User: The target is a bacterial circadian clock protein of the KaiB family: MDTEQGQYVLRLYISGMTSNSRKAIENTKKICDEFLEGHYELEIIDIHQQPIFAKEGQIVAAPTLVKELPPPLRKFIGDMSKTERILAGLDLRKKN
The starting antibody Fv, with heavy (HC) and light (LC) chains each numbered sequentially: VH: QVQLVESGPALVKPTQTLTLTCSFSGFSLTRRYARISWIRQPPGKALEWLALIFGNDIKAYSSSLKTRLTISKDTSKSQVVLTMTNMDPVDTATYYCARKGPIISFSGVEMDLWGRGTLVTVSS VL: QPVLTQPPSASGTPGQRVTISCSGSSSNIGDLAVSWYQQVPGTAPKLLIYGNDFRPSGVPDRFSGSKSATSASLAISGLQSEDEADYYCAAHAGSNSLEVVFGGGTKLTVL

Here is the predicted structure of the unmutated complex.
């Protein structure tokens, strides 16, 4: 069994373990598990702990979810509670 | 099979240079923030972090040992290499390589997969 | 040099709750995440807790973590004989450091 990782490459940038950060983590994991199971890599980066990666990611607000792959790059700011908006931006939707 | 395997075991003499290879399989170090660390443990003593390398070639070293350590990678061979110069009997330890998993990423301290370790003995 | 201090030993009887402390400074514990590792003698460490209080898949929920400004704690409820092991905390040396520091380790004995 070989579960392919890396079809979607997502990074969630947070700044400390705040209430909004926990919501963003939970909501992002729910979306990934429900719509991308087996086809994603998610990295959660706390820029309070690793500030070098805020600079590299050019992150100006937190939480921010970044879809790096597949192209094009997309960014979403907030606690990721607006599921339909996130799905639309990820080019994911329930098929009729 | 997701795994890491350290080279060795090794026997070195004082002042010699140690070279250890971590061979990994079942995952990729081509992602920018994927990372592998080296950690050692002298017999009966605590874990000591040595160095790490990211997929984007960012590196960090233990501040107390940094003049003796070099870490590098060869992603085409799925290998990470640690070099430690001027070995001394106090450097006798089990050496581990470990990966920080892609889903667990608050910092570099979440190493979710470890090799079984390799004994390095520095005899006087 | 940042240090994480753990008691060298701890003990409990089966079924009890045991806590293991990890004391640091605000420069290496403060707002920084703490991880905990279990090491059964003769084996590699295994990640038990990350991000102060998150459990990896496969770790029983009787293991829990918490953190304050200068201290972290690992709690093991419903202690079992297989919990006899060494336990290590880990954190970065500071907020702008990639250097990792381990605590000195705590040997847990199950009586």
């Amino acid at each position: 069994m070989d579960t392919e990782q890396g079809q979607y490459v997502l990074r969630l940038y947070i700044s400390g373990m705040t209430s909004n950060s926990r919501k963003a983590i939970e909501n992002t994991k729910k979306i990934c598990d429900e719509f991308l199971e087996g086809h994603y890599e998610l990295e959660i980066i706390d820029i309070h702990q690793q500030p070098i990666f805020a600079k590299e990611g050019q992150i100006v607000a937190a939480p921010t979810l970044v879809k790096e792959l597949p192209p094009p790059l997309r960014k979403f700011i907030g606690d990721m509670s607006k599921t339909e908006r996130i799905l639309a931006g990820l080019d994911l939707r329930k098929k009729n | 099979q997701v795994q890491l395997v350290e080279s060795g075991p090794a026997l070195v003499k004082p002042t010699q240079t140690l070279t250890l290879t971590c061979s990994f399989s079942g995952f990729s170090l081509t992602r920018r923030y994927a990372r592998i660390s080296w950690i050692r443990q002298p017999p009966g003593k605590a874990l000591e972090w040595l160095a790490l390398i990211f997929g984007n070639d960012i590196k960090a070293y233990s501040s107390s040992l940094k003049t003796r350590l070099t870490i590098s990678k060869d992603t085409s061979k799925s290998q990470v290499v640690l070099t430690m110069t001027n070995m001394d009997p106090v450097d006798t330890a089990t050496y581990y390589c470990a990966r920080k998993g892609p889903i667990i990423s608050f910092s570099g301290v979440e190493m979710d997969l470890w090799g079984r370790g390799t004994l390095v003995t520095v005899s006087s | 040099q940042p240090v994480l201090t753990q008691p060298p030993s701890a003990s409990g009887t089966p079924g009890q709750r045991v806590t293991i402390s990890c004391s640091g400074s605000s420069s290496n514990i403060g707002d920084l995440a703490v991880s905990w590792y279990q090491q059964v003698p003769g084996t590699a460490p295994k990640l038990l807790i990350y991000g102060n209080d998150f459990r990896p898949s496969g770790v029983p929920d009787r293991f829990s973590g918490s953190k304050s400004a200068t201290s972290a704690s690992l709690a093991i409820s419903g202690l079992q004989s297989e919990d006899e092991a060494d336990y290590y905390c880990a954190a970065h040396a500071g907020s702008n450091s990639l250097e990792v520091v381990f605590g000195g380790g705590t040997k847990l004995t199950v009586l």

Model: Every structure and effect described here is a prediction, with no binding measurements behind it.

User: What does HC P102L do in the first round?

Model: Pro102, in CDR-H3, only grazes target Leu42. With leucine the modelled interface improves, and this becomes the working design. Leu102 makes no steady contact, but HC Tyr33 gains a hydrogen bond to target Tyr13 and HC Lys100 packs against target Glu43, so the benefit may be indirect.

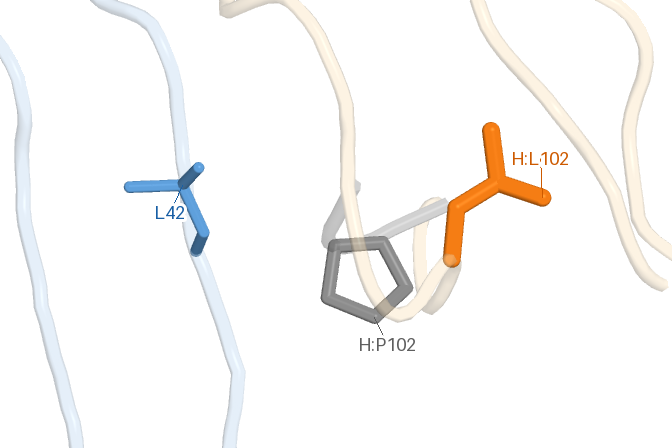
HC P102L beside target Leu42, with the old side chain gray, the new one orange and target residues blue. The close-ups each come from a single predicted structure, whose polar contacts are dashed; the text follows the consensus of the predictions, so the two can differ.

User: What about HC R32E?

Model: Arg32, in CDR-H1, sits near the like-charged target Arg11 and hydrogen-bonds to the backbone of target Glu56. The substitution is predicted to be deleterious. Glu32 forms a salt bridge with Arg11, but the backbone bond goes, as does packing by HC Tyr33 and Lys100, which may outweigh it.

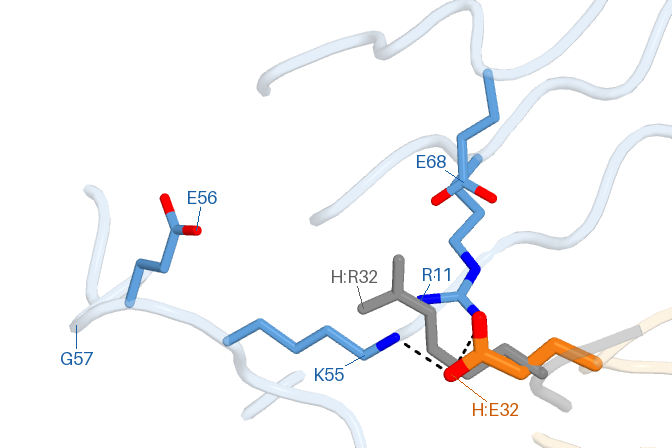
HC R32E with target Arg11, Glu56 and Glu68.

User: And HC S28R + F106A + S107E with LC F54W?

Model: Ser28 skims target Asp2 and Glu4, while Phe106 rests on target Met17, Ile25 and Ile44. Ser107 pairs backbones with Ile44 and touches target Ile45, and LC Phe54 meets Ile25. Predicted binding is greatly reduced, leaving no reliable pose. Stripping a ring from a hydrophobic patch could contribute, but the substitutions cannot be separated.

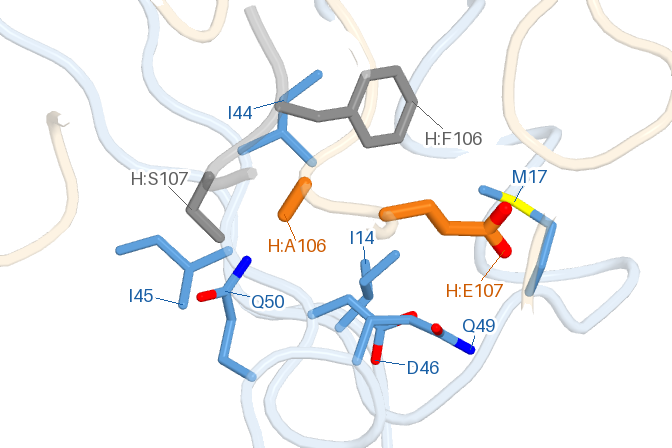
HC F106A + S107E near target Met17, Ile44 and Ile45.

User: How does HC S105W + S107V with LC A33H + L98D fare?

Model: The serines make backbone hydrogen bonds to the target's Leu42–Ile44 strand. LC Ala33 brushes target Gln49, and LC Leu98 lies against target Gln50. The modelled interaction gets weaker. The backbone bonds survive, Trp105 and Val107 add packing, and His33 bonds to target Asp46. However, Asp98 loses hold and HC Tyr33 and Lys100 shed contacts, perhaps offsetting those gains.

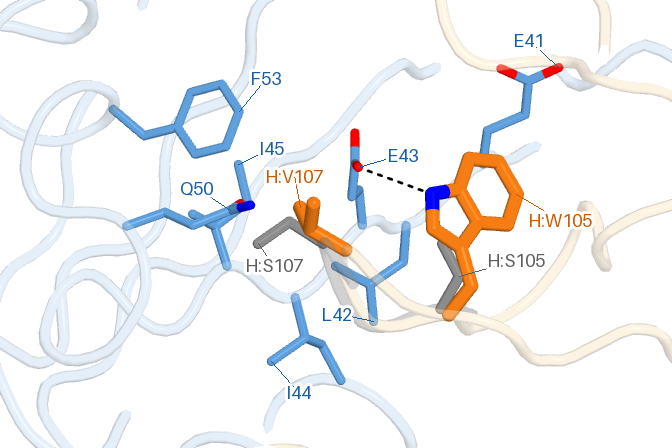
HC S105W + S107V along target Leu42, Glu43 and Ile44.

User: What happens with HC Y33G + S107T?

Model: Tyr33 covers target Arg11, Glu43, Ile45, Phe53 and Glu56 and bonds to Tyr13, while Ser107 holds the target strand. The pair is expected to reduce affinity, and no dependable pose emerges. I suspect the missing ring, since glycine cannot fill that space.

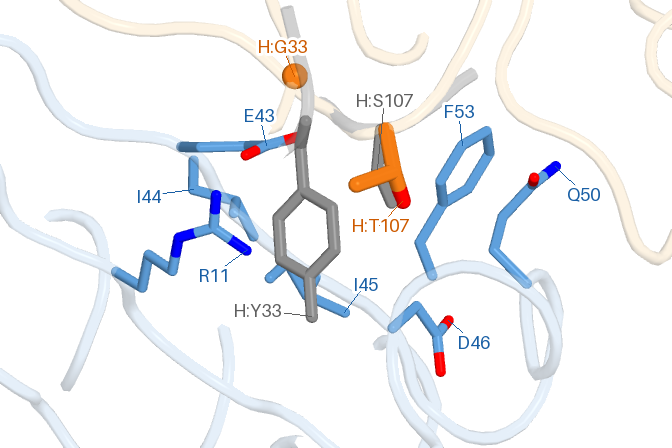
HC Y33G + S107T with target Arg11, Ile45 and Phe53.

User: And HC F27Y + I104V + F106I?

Model: Phe27 hardly reaches target Glu4, Ile104 nestles against target Lys29, Tyr40 and Leu42, and Phe106 spans its hydrophobic patch. Predicted binding is essentially unchanged, so the working design stays. Tyr27 has no lasting contact, Val104 keeps all three partners, and Ile106 retains only Ile44. Smaller hydrophobic residues seem tolerable in this combination.

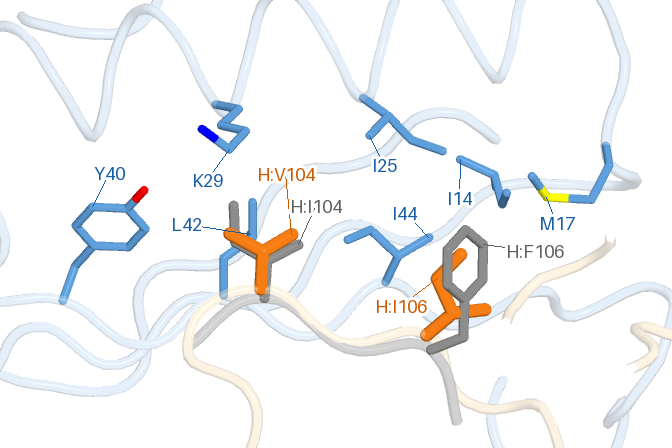
HC I104V + F106I with target Met17, Tyr40 and Ile44.

User: What comes of HC F27V + F54L + S105N with LC L98R?

Model: Phe27 is peripheral, HC Phe54 leans on target Phe53, Ser105 pairs with the target strand, and LC Leu98 touches target Gln50. The modelled interface deteriorates sharply. Without a trustworthy pose the cause is unclear, though losing the contact between aromatic rings is one candidate.

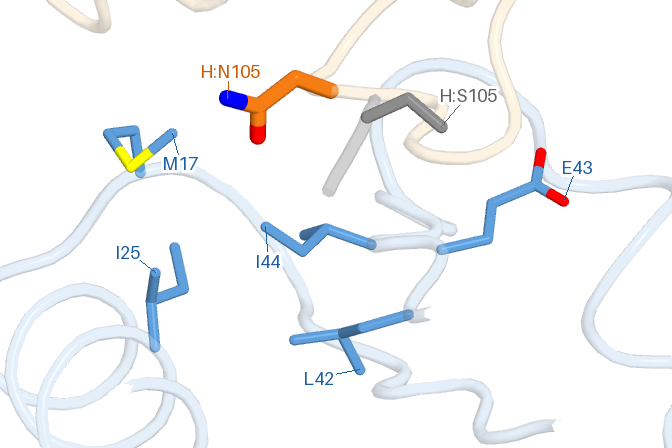
HC S105N laid onto the earlier design's pose, near target Leu42 and Ile44.

User: How about HC S28D + F106L with LC F54R + N96D?

Model: Ser28 skims the target's N-terminus, the two phenylalanines share target Ile25, and LC Asn96 packs against target Pro51. This set is predicted to be strongly deleterious. No convincing pose remains, so contacts cannot identify a culprit.

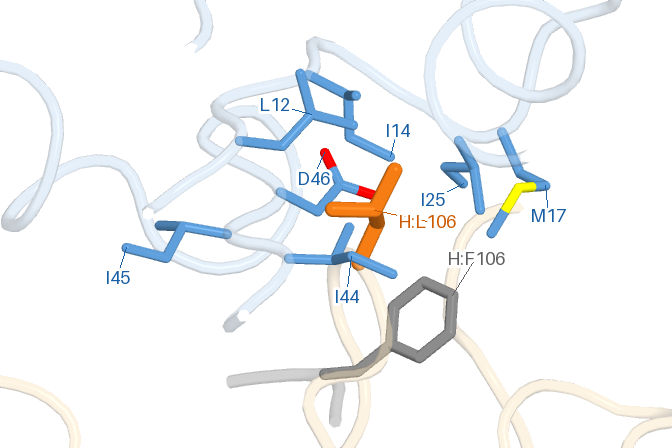
HC F106L laid onto the earlier design's pose, near target Met17, Ile25 and Ile44.

User: What does LC F54D do alone?

Model: This CDR-L2 ring rests on Ile25 in a target helix. The substitution is predicted to be neutral and is not kept. Asp54 finds no stable partner, HC Phe106 leaves target Met17, and LC Asp53 loses its salt bridge to target Arg22. The ring appears dispensable here.

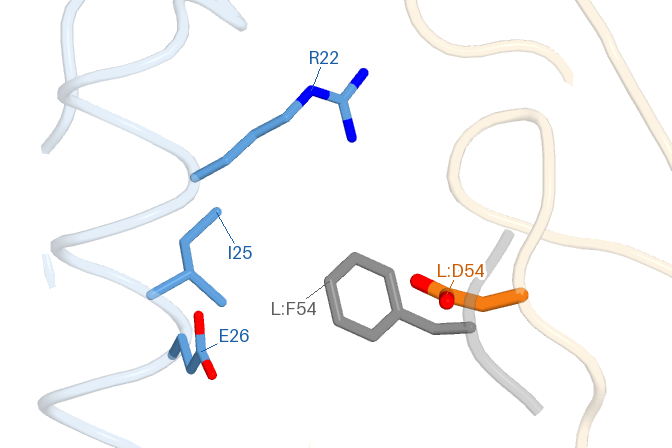
LC F54D with target Arg22, Ile25 and Glu26.

User: And HC I104V + S107T with LC A33Y + H92N?

Model: Ile104 and Ser107 sit along the target strand, LC Ala33 brushes target Gln49, and LC His92 bonds to target Gln50. The modelled interaction gets stronger, and all four enter the working design. Val104 and Asn92 keep their partners, and Thr107 keeps its backbone bond. LC Tyr33 reaches target Met17, Asp46 and Gln49, hydrogen-bonding to Asp46. Filling that space plausibly helps, although no substitution is isolated.

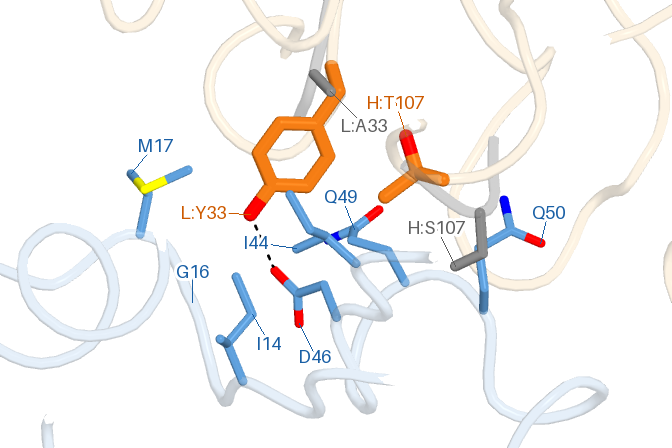
HC S107T and LC A33Y near target Met17, Ile44, Asp46 and Gln49.

User: What about HC Y33F + I103P with LC D31G?

Model: HC Tyr33 now contacts target Arg11 and Phe53. Ile103 touches target Met1 and Tyr40 and pairs backbones with Leu42, while LC Asp31's backbone bonds to target Gln49. Predicted binding is improved, and the trio is carried forward. Phe33 adds packing on target Glu43 and Ile45, suggesting that the ring matters more than the hydroxyl. Pro103 and Gly31 preserve their backbone bonds, and proline may stiffen the loop, but credit cannot be divided.

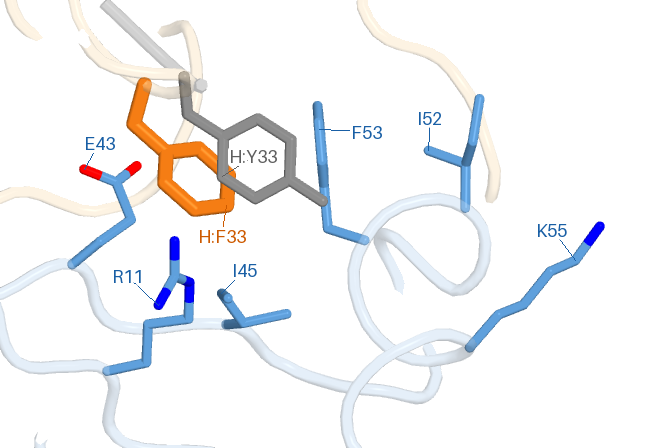
HC Y33F with target Arg11, Glu43, Ile45 and Phe53.

User: And HC I36V + D112G?

Model: Neither residue steadily touches the target. The pair is expected to enhance affinity and joins the working design. The new residues make no contact either, but HC Arg32 packs against target Glu56 and HC Lys100 forms a salt bridge with target Glu43. The loops may be settling differently.

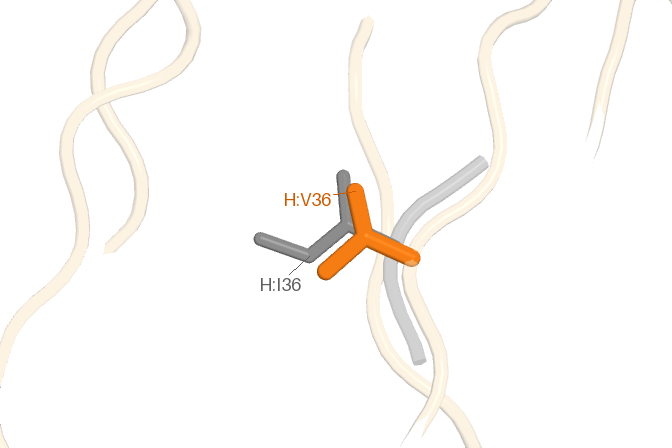
HC I36V, with no target residue close enough to draw.

User: Does LC N52D change anything?

Model: Asn52, in CDR-L2, has no regular target partner. Predicted binding stays about the same, so it is not adopted. Asp52 is equally unengaged, and LC Gly31's bond to target Gln49 disappears at no evident cost.

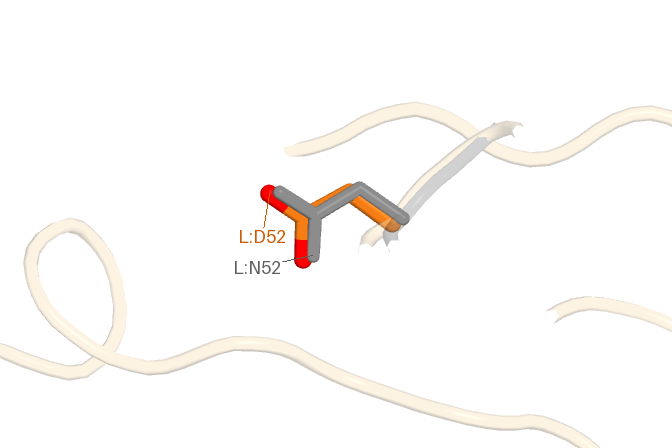
LC N52D, with no target residue within drawing range.

User: What happens with HC V109D + E110T?

Model: Both CDR-H3 residues lack steady target contacts. The modelled interface deteriorates. Neither replacement engages the target, and HC Arg99 actually gains a salt bridge to target Asp2, so the contacts do not explain the decline.

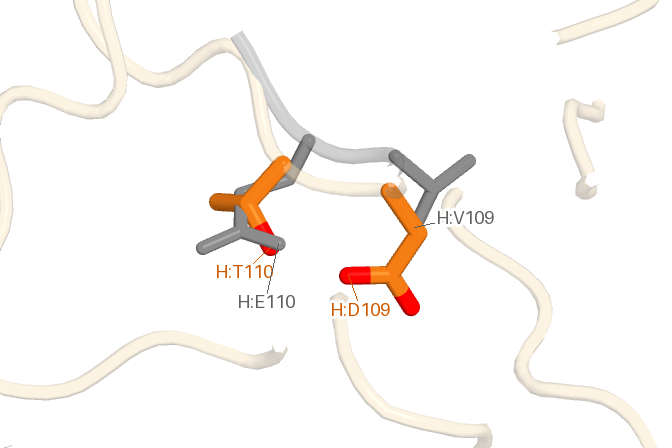
HC V109D + E110T, with no target residue near enough to show.

User: And HC F106I + E110T?

Model: Phe106 currently touches target Met17 and Ile44, while Glu110 has no partner. Predicted binding is reduced. Ile106 keeps only Ile44, but that was tolerated earlier. E110T, shared with the previous round, may therefore be responsible, perhaps by altering loop shape.

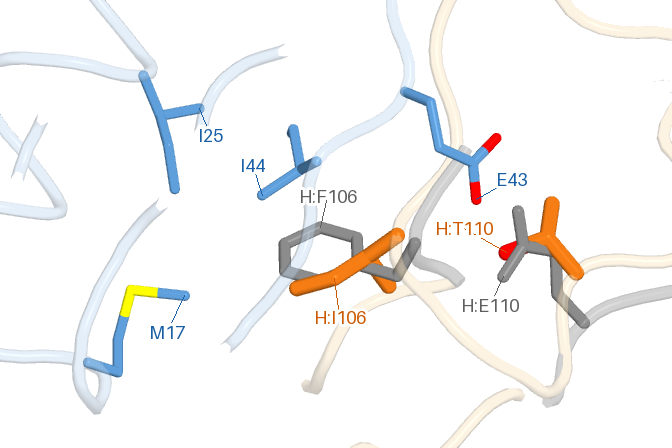
HC F106I + E110T with target Met17, Ile25 and Ile44.

User: How does LC D53S fare?

Model: Asp53 forms a salt bridge with target Arg22. The modelled interaction gets weaker. Neutral Ser53 makes no lasting contact, and HC Arg31 comes off target Val9. An acid seems useful here, although the bridge also vanished with LC F54D without a net penalty.

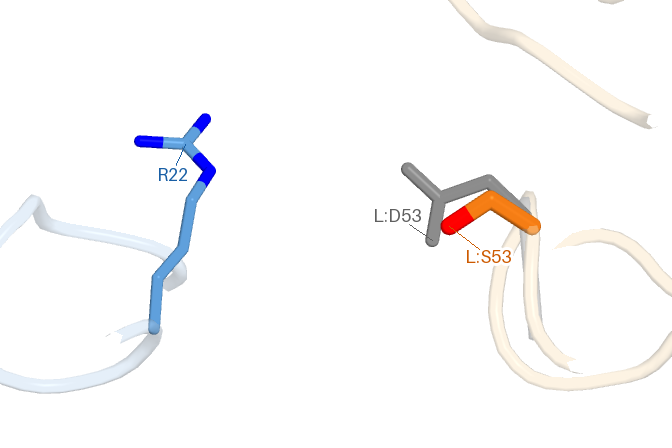
LC D53S beside target Arg22.

User: What about HC P103Y with LC F54A + G94T?

Model: Pro103 sits against target Tyr40 and pairs with Leu42, LC Phe54 touches target Ile25, and Gly94 has no partner. The combination is expected to reduce affinity greatly. Tyr103 keeps its contacts and adds target Gly38, Ala54 just grazes target Lys29, Thr94 stays unengaged, and HC Val104 loses target Ile44. Since LC F54D was tolerated, loop distortion from the other two is a reasonable guess.

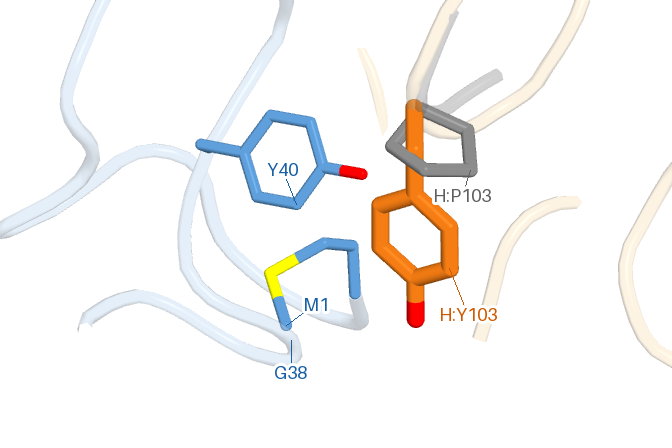
HC P103Y with target Met1, Gly38 and Tyr40.

User: And HC T30P with LC G31H + S95Y?

Model: Thr30 has no steady contact, Gly31's backbone bonds to target Gln49, and Ser95 skims target His48 and Gln49. The set is predicted to be deleterious. Pro30 stays unengaged, His31 keeps the bond, Tyr95 packs on target Pro51, and the HC gains polar contacts, leaving the result unexplained.

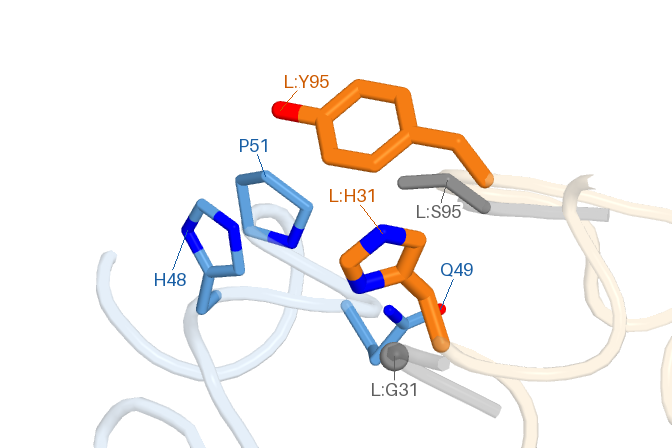
LC G31H + S95Y with target His48, Gln49 and Pro51.

User: Which design comes out best, and what does this target want?

Model: The best carries HC Y33F + I36V + P102L + I103P + I104V + S107T + D112G and LC D31G + A33Y + H92N. Its predicted binding is far better than the start's, with a confidently modelled interface: VH: QVQLVESGPALVKPTQTLTLTCSFSGFSLTRRFARVSWIRQPPGKALEWLALIFGNDIKAYSSSLKTRLTISKDTSKSQVVLTMTNMDPVDTATYYCARKGLPVSFTGVEMGLWGRGTLVTVSS VL: QPVLTQPPSASGTPGQRVTISCSGSSSNIGGLYVSWYQQVPGTAPKLLIYGNDFRPSGVPDRFSGSKSATSASLAISGLQSEDEADYYCAANAGSNSLEVVFGGGTKLTVL

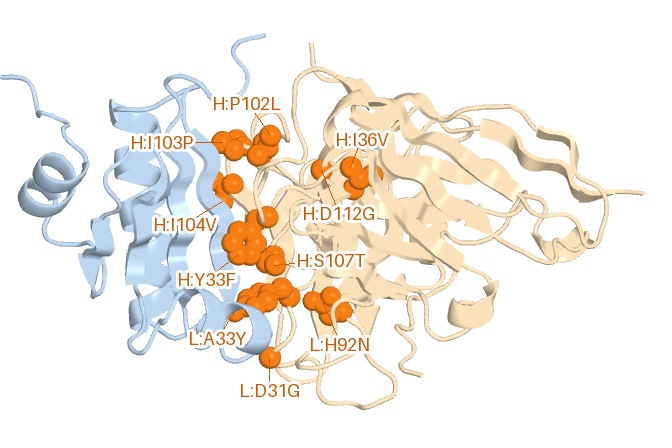
The final complex, with the target pale blue, the binder pale orange and side chains that differ from the start as orange spheres.

The predictions favor a CDR-H3 that pairs backbones with target Leu42 and Ile44 through HC Pro103, Ser105 and Thr107. Hydrophobic side chains flank this pairing: HC Val104 against target Lys29, Tyr40 and Leu42, and HC Phe106 against target Met17 and Ile44. Aromatic rings suit HC 33 and 54, around target Phe53, and tyrosine at LC 33 supplies both packing and a hydrogen bond to target Asp46.

The favored charges are basic HC Arg31, Arg32, Arg35 and Lys100 facing target Glu41, Glu43 and Glu56, with acidic LC Asp53 facing target Arg22.

The predictions argue against reversing the charge at HC 32 or removing it at LC 53. More tentatively, because they appear only in combinations, avoid tiny residues at HC 33 or 106, tyrosine at HC 103 and threonine at HC 110. Extra contacts alone do not guarantee a better modelled interface.